Q: The target is the arrestin C-terminal-like domain-containing protein from Rotaria magnacalcarata: MRPRLCRRNIEKTFVIPVQNSLRIAADRQVQDQKENQNIVSLRGYLENNVVVTGTTFTLHFEVDNPNGSTINKISTYLVQNRQFAASPKEQFIINEHKIKDPQRLQKNQVKDKIDFILPTTLPATCSYHPPSWLPVQDIDIDYYVLIQLHMNRSIEDIVLELPVIVTAVTEPTIDIPPSYESIFSTTQ

The starting nanobody, numbered sequentially along its chain, is: QVQLQESGGGLVQAGGSLRLSCAASGRTSRIRIMGWFRQAPGKEREFVAAIRWIIGTTYDADSVKGRFAISRDNAKNTVYLQMNSLKPEDTAVYYCAAKRGTSGARNLDEYDYWGQGTQVTVSS

Structure prediction before any mutation:
């Protein structure tokens, strides 16, 4: 219903300073690491978690498995959450990738990278919670990468989340456009 | 915040079935795991089942494996516990719980939100 009004109109009033702060701190590396009871550890890493629709970003991950516990599969997902006002939240998997090859998974160390493609149609990250006296509803749209290490039945899976901030705004290239006379002088 | 509302409890004869529901409302976008715990009179609260919200992985306590099944309806922010082949020892207050973290699906100390509970009584 409100994709044209949603983030941009509401966001201009309240979110623009937040986006400007994110641009000022543009080197937004994020990482996380978890270990299970069998000393299997999973580390995930993004070089920059602020991404533009229509582009690709790369998830790096590393698994250390010194005791040779069985890993059945590694799954990675780009997840979108949407929630408007008091409506039930909607969650969508935008991309997913799975690694099931036993030869890759039986190694004591697995290092890999996964490229995620952002469709141009994705709404930008939005968090807007107006005062209750305004006739505007709450809006939450957020994204994260999820990495799941699927273990056997006796070992709990390891799941990491890395936050992703999606924007439609491309950082401007500082190119001076050609003048009108320059354009016309080159036409035939 | 997040509110959890259980429903579906009641009295049932041994061998019977019940289906519990738990609806989550409020700011639920950060919930990652929902689960069920139960507490019989005079006993500590114990893990029953949990489900990872997005990816659907489920966990069951050994005492209910094969008899109980957890499931979810993401569009309604609701989890269900289907309880079959009920025994008198399943009599307890059943609590819905939700957590924001991705680890410790079985660990009650790590759950952030709790419902008020619904009574399940299984008669002989």
């Amino acid at each position: 219903m409100r994709p044209r009004l949603c983030r941009r109109n509401i966001e201009k009033t309240f979110v623009i300073p937040v986006q400007n702060s994110l641009r000022i701190a543009a080197d937004r590396q994020v990482q996380d690491q978890k270990e299970n009871q069998n000393i299997v550890s999973l580390r995930g890493y993004l070089e920059n978690n602020v991404v533009v629709t229509g582009t690709t970003f790369t998830l790096h991950f590393e698994v250390d498995n010194p005791n040779g516990s069985t890993i059945n599969k590694i799954s990675t997902y780009l997840v979108q959450n949407r929630q408007f006002a008091a409506s039930p939240k909607e969650q969508f998997i935008i991309n997913e990738h799975k690694i099931k090859d036993p030869q890759r998974l039986q190694k004591n160390q697995v290092k890999d990278k996964i490229d995620f493609i952002l469709p141009t149609t994705l709404p930008a990250t939005c968090s807007y919670h107006p005062p209750s006296w305004l006739p505007v509803q709450d809006i939450d749209i957020d994204y994260y990468v999820l990495i799941q290490l699927h273990m056997n039945r006796s070992i709990e899976d390891i799941v990491l989340e890395l936050p992703v901030i999606v924007t439609a705004v491309t950082e401007p290239t500082i190119d001076i456009p050609p003048s009108y006379e320059s354009i016309f002088s080159t036409t035939q | 915040q997040v509110q959890l509302q259980e429903s579906g409890g009641g009295l049932v004869q041994a061998g019977g079935s019940l289906r519990l529901s738990c609806a989550a409302s409020g700011r639920t976008s950060r919930i990652r795991i929902m689960g069920w715990f139960r507490q019989a009179p005079g006993k500590e609260r114990e893990f029953v089942a949990a489900i990872r919200w997005i990816i659907g992985t489920t966990y069951d306590a050994d005492s209910v494996k094969g008899r109980f099944a957890i499931s979810r309806d993401n569009a309604k922010n609701t989890v269900y516990l289907q309880m079959n082949s009920l025994k008198p020892e399943d009599t307890a207050v059943y609590y819905c719980a939700a957590k924001r973290g991705t680890s410790g699906a079985r660990n009650l100390d790590e759950y952030d939100y709790w419902g008020q509970g619904t009574q399940v009584t299984v008669s002989s």

A: All structures and binding effects described here are computed predictions rather than measurements.

Q: What does G26→M/I54→V do to the nanobody?

A: Predicted affinity is much higher, and this mutant becomes the baseline. In CDR1, G26 makes a backbone hydrogen bond to target Q83, whereas M26 only grazes Q83 and K89. In CDR2, the smaller V54 keeps isoleucine's packing against target V79, Q91 and I93. The pose shifts: binder R27 leaves target H129 and bonds to Q83, while binder R52 and Y59 engage target D157. The gain may come from this repositioning, but neither mutation is isolated.

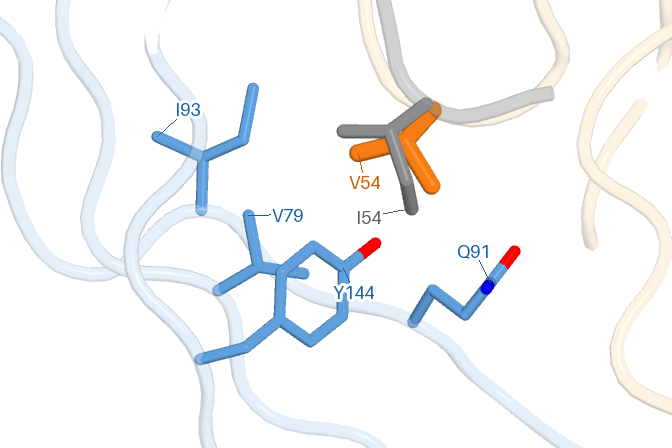
I54→V beside target V79, Q91 and I93, with the old side chain gray, the new one orange and target residues blue. Here and below, any dashes link polar atoms that lie close in one sampled model; the text counts only contacts that most of the models share.

Q: What about R30→S/Y59→R?

A: The modelled interaction gets far weaker, with no reliable pose. In the baseline, R30 in CDR1 forms salt bridges with target D142 and E161 and rests on Y144, while Y59 in CDR2 packs against and hydrogen-bonds to target D157. Serine cannot replace those salt bridges, though either mutation could be responsible.

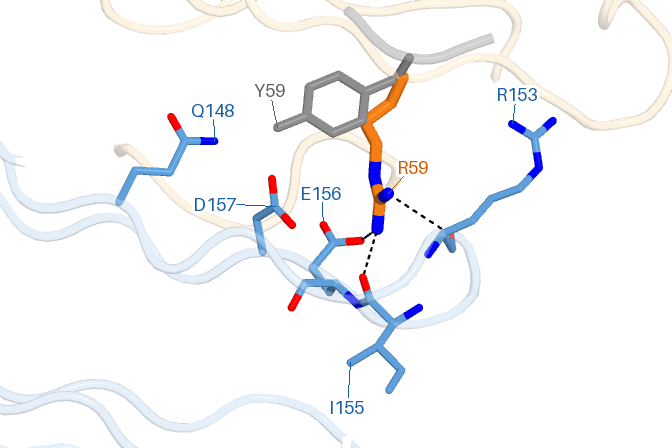
Y59→R near target R153, E156 and D157.

Q: And Y59→R alone?

A: Predicted affinity is again much lower, and the binder has no dependable placement. This mutation is therefore enough to cause the loss. Arginine might seem a natural partner for target D157, but the site appears to prefer tyrosine's ring and hydroxyl to a flexible positive chain.

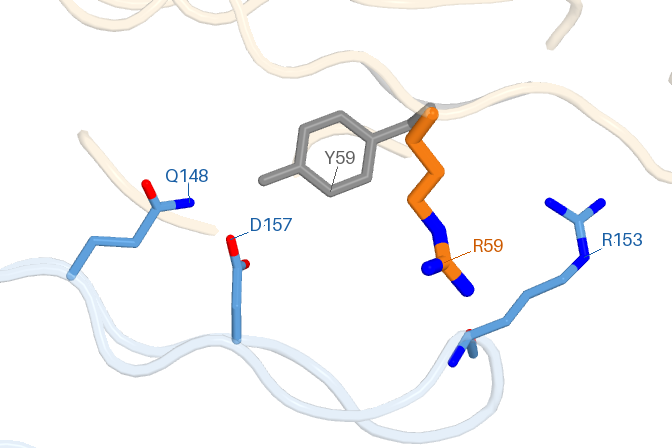
Y59→R laid onto the earlier pose, near target Q148, R153 and D157.

Q: How does S29→H/R52→Y/W53→D fare?

A: It makes the modelled interaction much stronger and becomes the baseline. In CDR1, S29 has no consistent contact by this stage, whereas H29 packs against target Q83 and D140 and makes backbone hydrogen bonds to N81 and Q83. In CDR2, Y52 gives up arginine's salt bridge to target D157 but still rests on V159. D53 keeps tryptophan's hydrogen bond to target Q91 and adds a salt bridge to K89.

The pose shifts too, pairing binder R27 with target D140. Better charge matching and a better seated CDR1 are plausible reasons, but the three mutations cannot be judged separately.

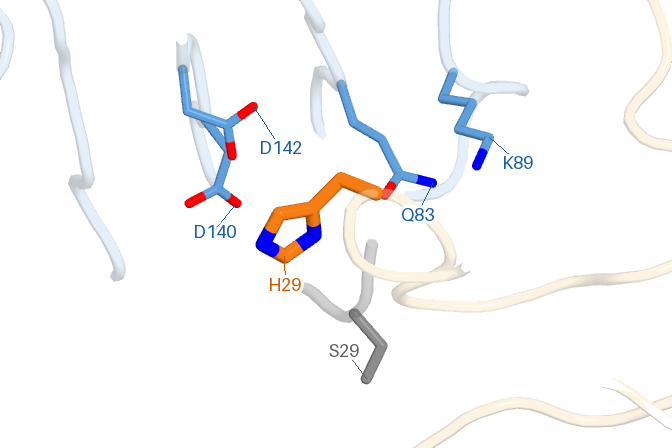
S29→H near target Q83 and D140, with the old binder laid onto the new pose.

Q: What happens with H29→S/R32→K/K99→D?

A: Predicted affinity is far lower, and no convincing pose emerges. The mutant removes the H29 ring from target Q83 and D140 and replaces R32, a CDR1 residue that lies against target Y144 and forms a salt bridge with E161. K99 in CDR3 has no regular target contact, so any effect of reversing its charge may be indirect.

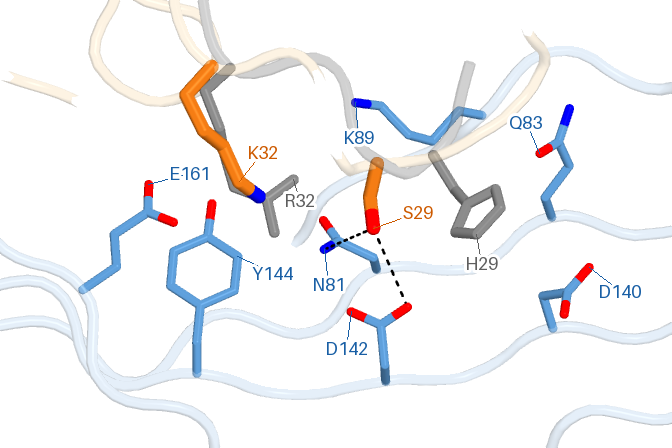
R32→K and H29→S near target Q83, D140, Y144 and E161.

Q: What is the result of Y59→K/S103→K/A105→D?

A: The modelled interaction weakens greatly. Y59 packs against target E156 and bonds to the backbone of D157; K59 trades these contacts for a salt bridge with D157. In CDR3, K103 touches target K34 as serine does, while D105 puts a negative charge beside target E156, which alanine only brushes. Repulsion there and the loss of tyrosine may outweigh the new salt bridge.

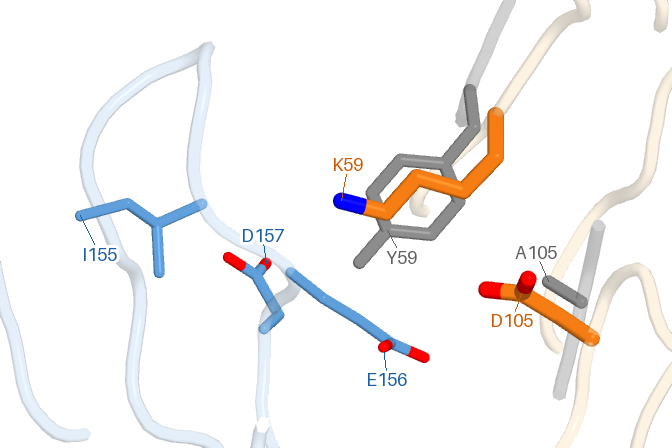
Y59→K and A105→D near target E156 and D157.

Q: What does S103→G do?

A: Predicted affinity is higher, and this mutant becomes the baseline. Serine packs against target K34, whereas glycine makes only glancing contact with K34 and E156. The neighboring binder residue T102, however, gains a backbone hydrogen bond to K34. Removing the side chain may give CDR3 the room or flexibility to make that bond.

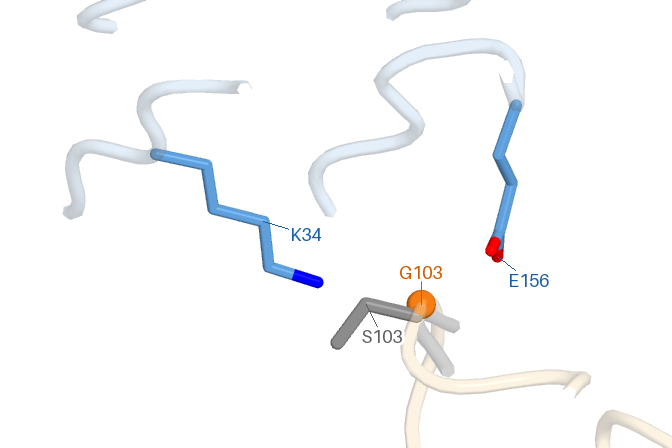
S103→G near target K34 and E156.

Q: How about H29→S/R32→K/V54→L?

A: This mutant has a much weaker modelled interaction. S29 holds none of histidine's contacts with target N81, Q83 and D140, and binder T28 loses its hydrogen bonds to target Q83 and K89. K32 preserves the salt bridge to target E161, and L54 covers the same V79, Q91 and I93 patch as valine. A loosened CDR1 backbone is a likely explanation, although no mutation is isolated.

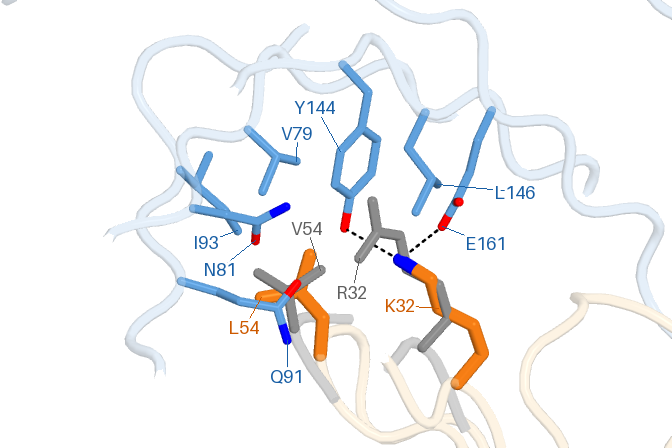
V54→L and R32→K near target V79, Q91, I93, Y144 and E161.

Q: And R32→L/T102→Y/A105→Y?

A: Predicted affinity is much lower, with no trustworthy pose. Leucine cannot make R32's salt bridge to target E161. In the baseline, T102 hydrogen-bonds to target K34 and the backbone of V159, and the A105 backbone bonds to target E156. Two bulky tyrosines may crowd this closely fitted stretch of CDR3.

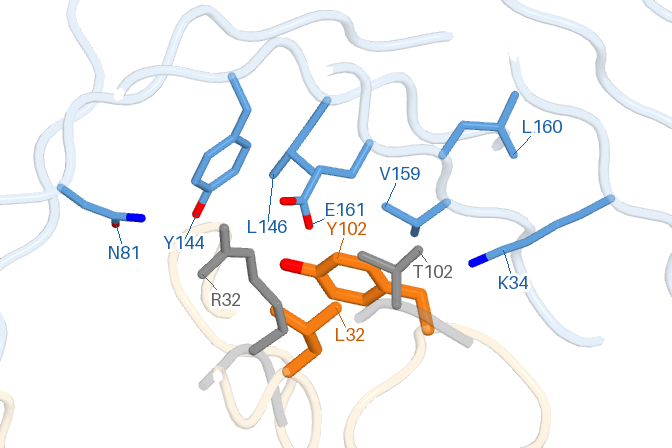
T102→Y and R32→L near target K34, Y144, V159 and E161.

Q: What comes of R32→S/Y52→S?

A: The modelled interaction is far weaker, and the binder's position becomes uncertain. Serine is probably too short to replace either R32 against target Y144 and E161 or Y52 against target V159. It also lacks arginine's charge.

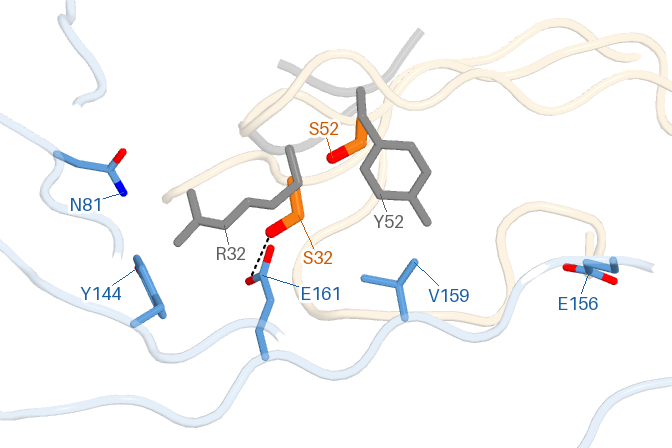
R32→S and Y52→S near target Y144, V159 and E161.

Q: What about R27→Y/R32→L?

A: Here predicted affinity is much lower. R27 in CDR1 forms salt bridges with target D138 and D140 and bonds to the backbone of A85; Y27 merely skims Q83 and K89. L32 scarcely reaches arginine's partners, target Y144 and E161. Binder M26 and T28 also lose their bonds to target Q83. Binder R30 picks up target D142 and Y144, but that apparently cannot offset removing two positive charges from an acidic surface.

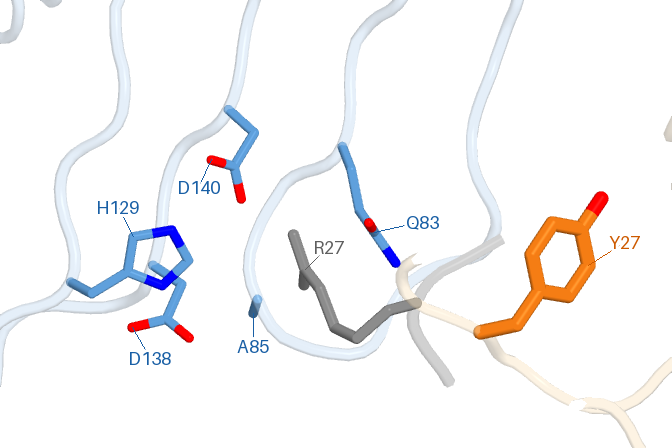
R27→Y near target A85, D138 and D140.

Q: How does H29→S/D53→W/A105→P turn out?

A: The modelled interaction gets much weaker, and no pose is well supported. Two mutations restore starting residues, removing the H29 ring from target Q83 and D140 and the D53 charge from target K89. Proline has no backbone NH and restricts the loop, so it could disrupt A105's bond to target E156. Any of the three may contribute.

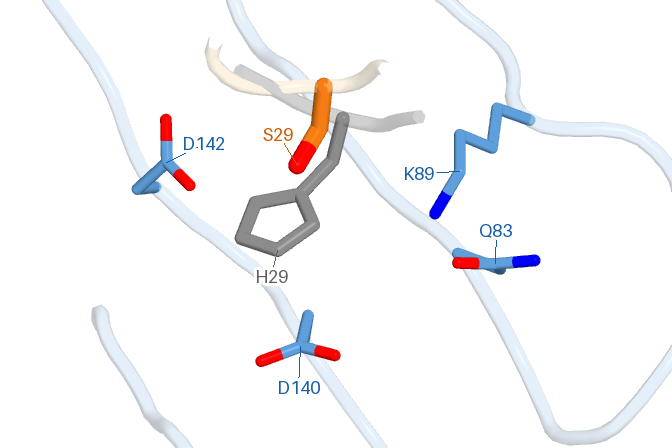
H29→S near target Q83 and D140.

Q: What does T28→W/R32→K/D53→Y do?

A: It leaves predicted affinity far lower. T28 bonds to target Q83 through its side chain, and to Q83 and K89 through its backbone; W28 instead lies against D140 and D142. Binder H29 and I31 also lose backbone bonds to the target, suggesting that CDR1 is displaced. K32 retains the salt bridge to target E161, but Y53 loses the one to K89 and hardly touches Q91.

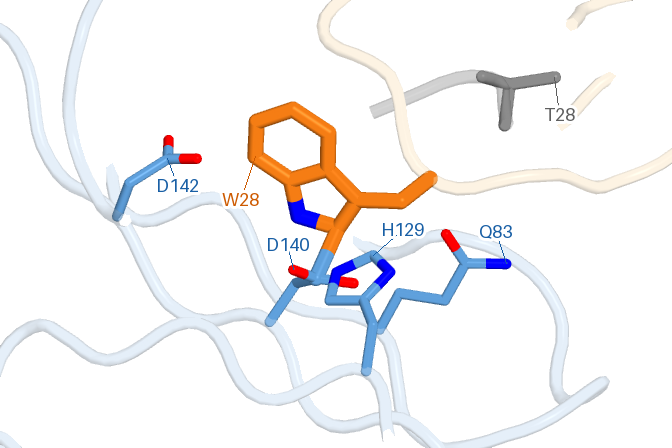
T28→W near target Q83, D140 and D142, with the old binder laid onto the new pose.

Q: And R32→G/D53→N/G103→V?

A: A much weaker modelled interaction results, without a credible pose. Glycine removes R32's contacts with target Y144 and E161. Asparagine resembles D53 in shape but lacks the charge that pairs with target K89. Valine adds bulk near target K34, where glycine is favored over serine. Their individual effects are unresolved.

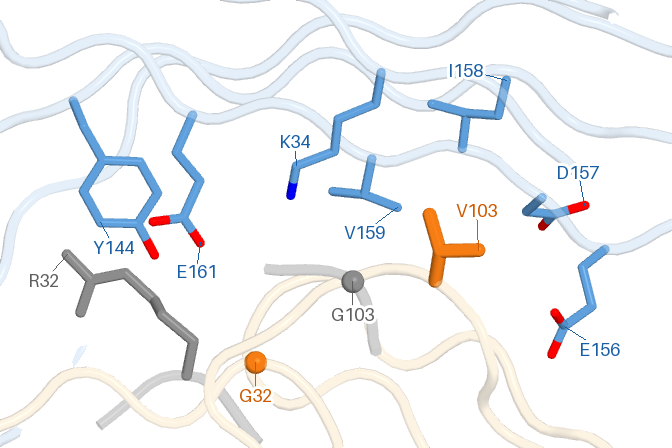
G103→V and R32→G near target K34, Y144, E156 and E161.

Q: What happens with T102→N/G103→P?

A: Predicted affinity is much lower, and the model finds no reliable arrangement. Asparagine can form hydrogen bonds, but may not reproduce threonine's fit between target K34 and V159. Replacing flexible glycine with rigid proline could also bend CDR3 away from those partners.

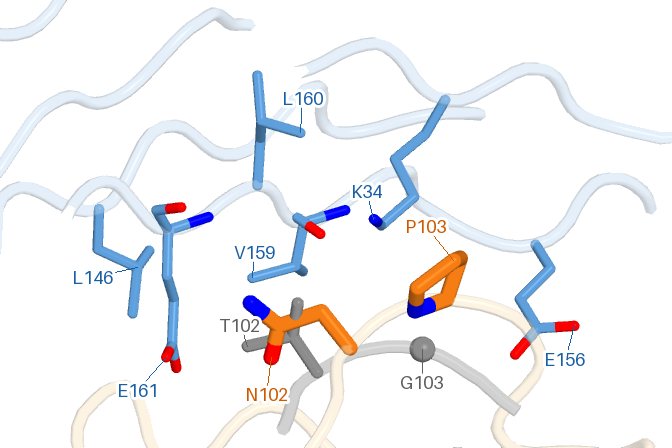
T102→N and G103→P near target K34, E156 and V159.

Q: What is the effect of R27→N/D53→A/G104→R?

A: The modelled interaction gets weaker. N27 keeps none of arginine's contacts with target A85, D138 and D140, while A53 loses the salt bridge to target K89 and the hydrogen bond to Q91. In CDR3, G104's backbone bond to target E156 gives way to a bond from R104 to the backbone of target E35. That seems too little compensation, especially as binder M26 and T28 also let go of target Q83.

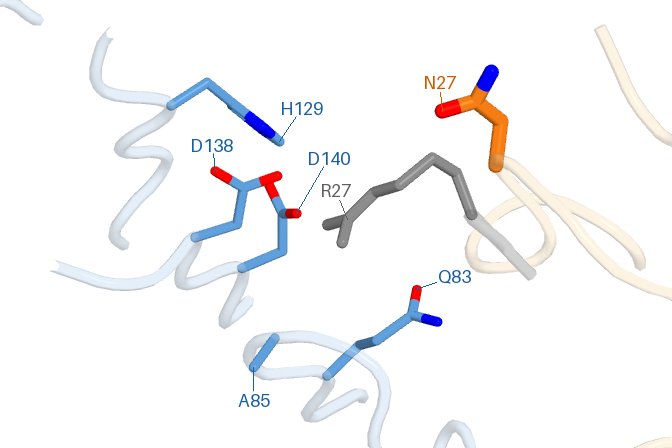
R27→N near target A85, D138 and D140.

Q: How does I55→D fare?

A: Predicted affinity is far lower, with no dependable pose. I55 in CDR2 packs against target Y77 and V159. Aspartate likely gives up that hydrophobic contact and puts a charge where shedding water is costly. As the only mutation, it accounts for the loss.

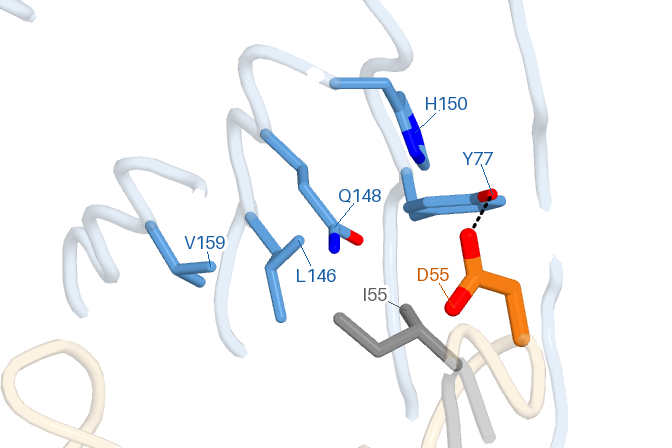
I55→D near target Y77, L146 and V159.

Q: Which design comes out best overall?

A: The baseline carrying G26→M/S29→H/R52→Y/W53→D/I54→V/S103→G, whose predicted affinity is much higher than that of the starting nanobody and whose interface is modelled with confidence: QVQLQESGGGLVQAGGSLRLSCAASMRTHRIRIMGWFRQAPGKEREFVAAIYDVIGTTYDADSVKGRFAISRDNAKNTVYLQMNSLKPEDTAVYYCAAKRGTGGARNLDEYDYWGQGTQVTVSS

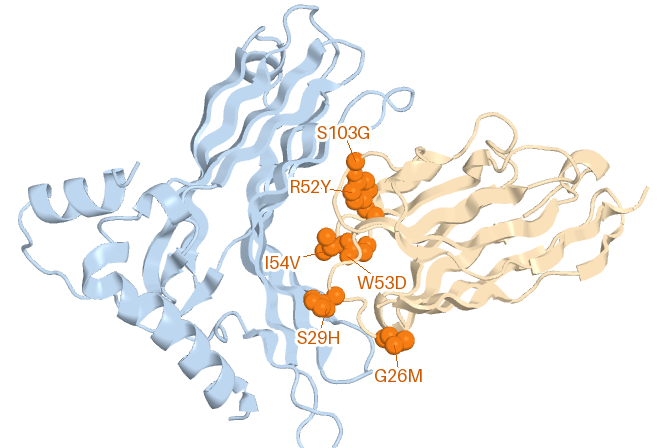
The whole final complex, with the target pale blue, the binder pale orange and side chains that differ from the start as orange spheres.

Q: What does this target want from a binder?

A: The predictions favor a CDR1 whose backbone bonds to target N81, Q83 and K89, with threonine at 28 and histidine at 29. They also favor matched charges: binder R27 facing target D138 and D140, binder R32 facing E161, and binder D53 facing K89. These preferences are inferred from combined mutations.

In CDR2, they favor hydrophobic side chains at 54 and 55 against target V79, I93, Y77 and V159, with tyrosines at 52 and 59 beside target V159 and D157. In CDR3, they favor T102 followed by small residues, letting the loop hydrogen-bond to target K34, E156 and V159. Single mutations give the clearest support to I55, Y59 and G103.

The predictions most clearly disfavor aspartate at binder position 55 and arginine at 59. Less directly, they argue against removing the matched charges, placing an acid beside target E156, or putting bulky residues or proline into the contacting stretch of CDR3.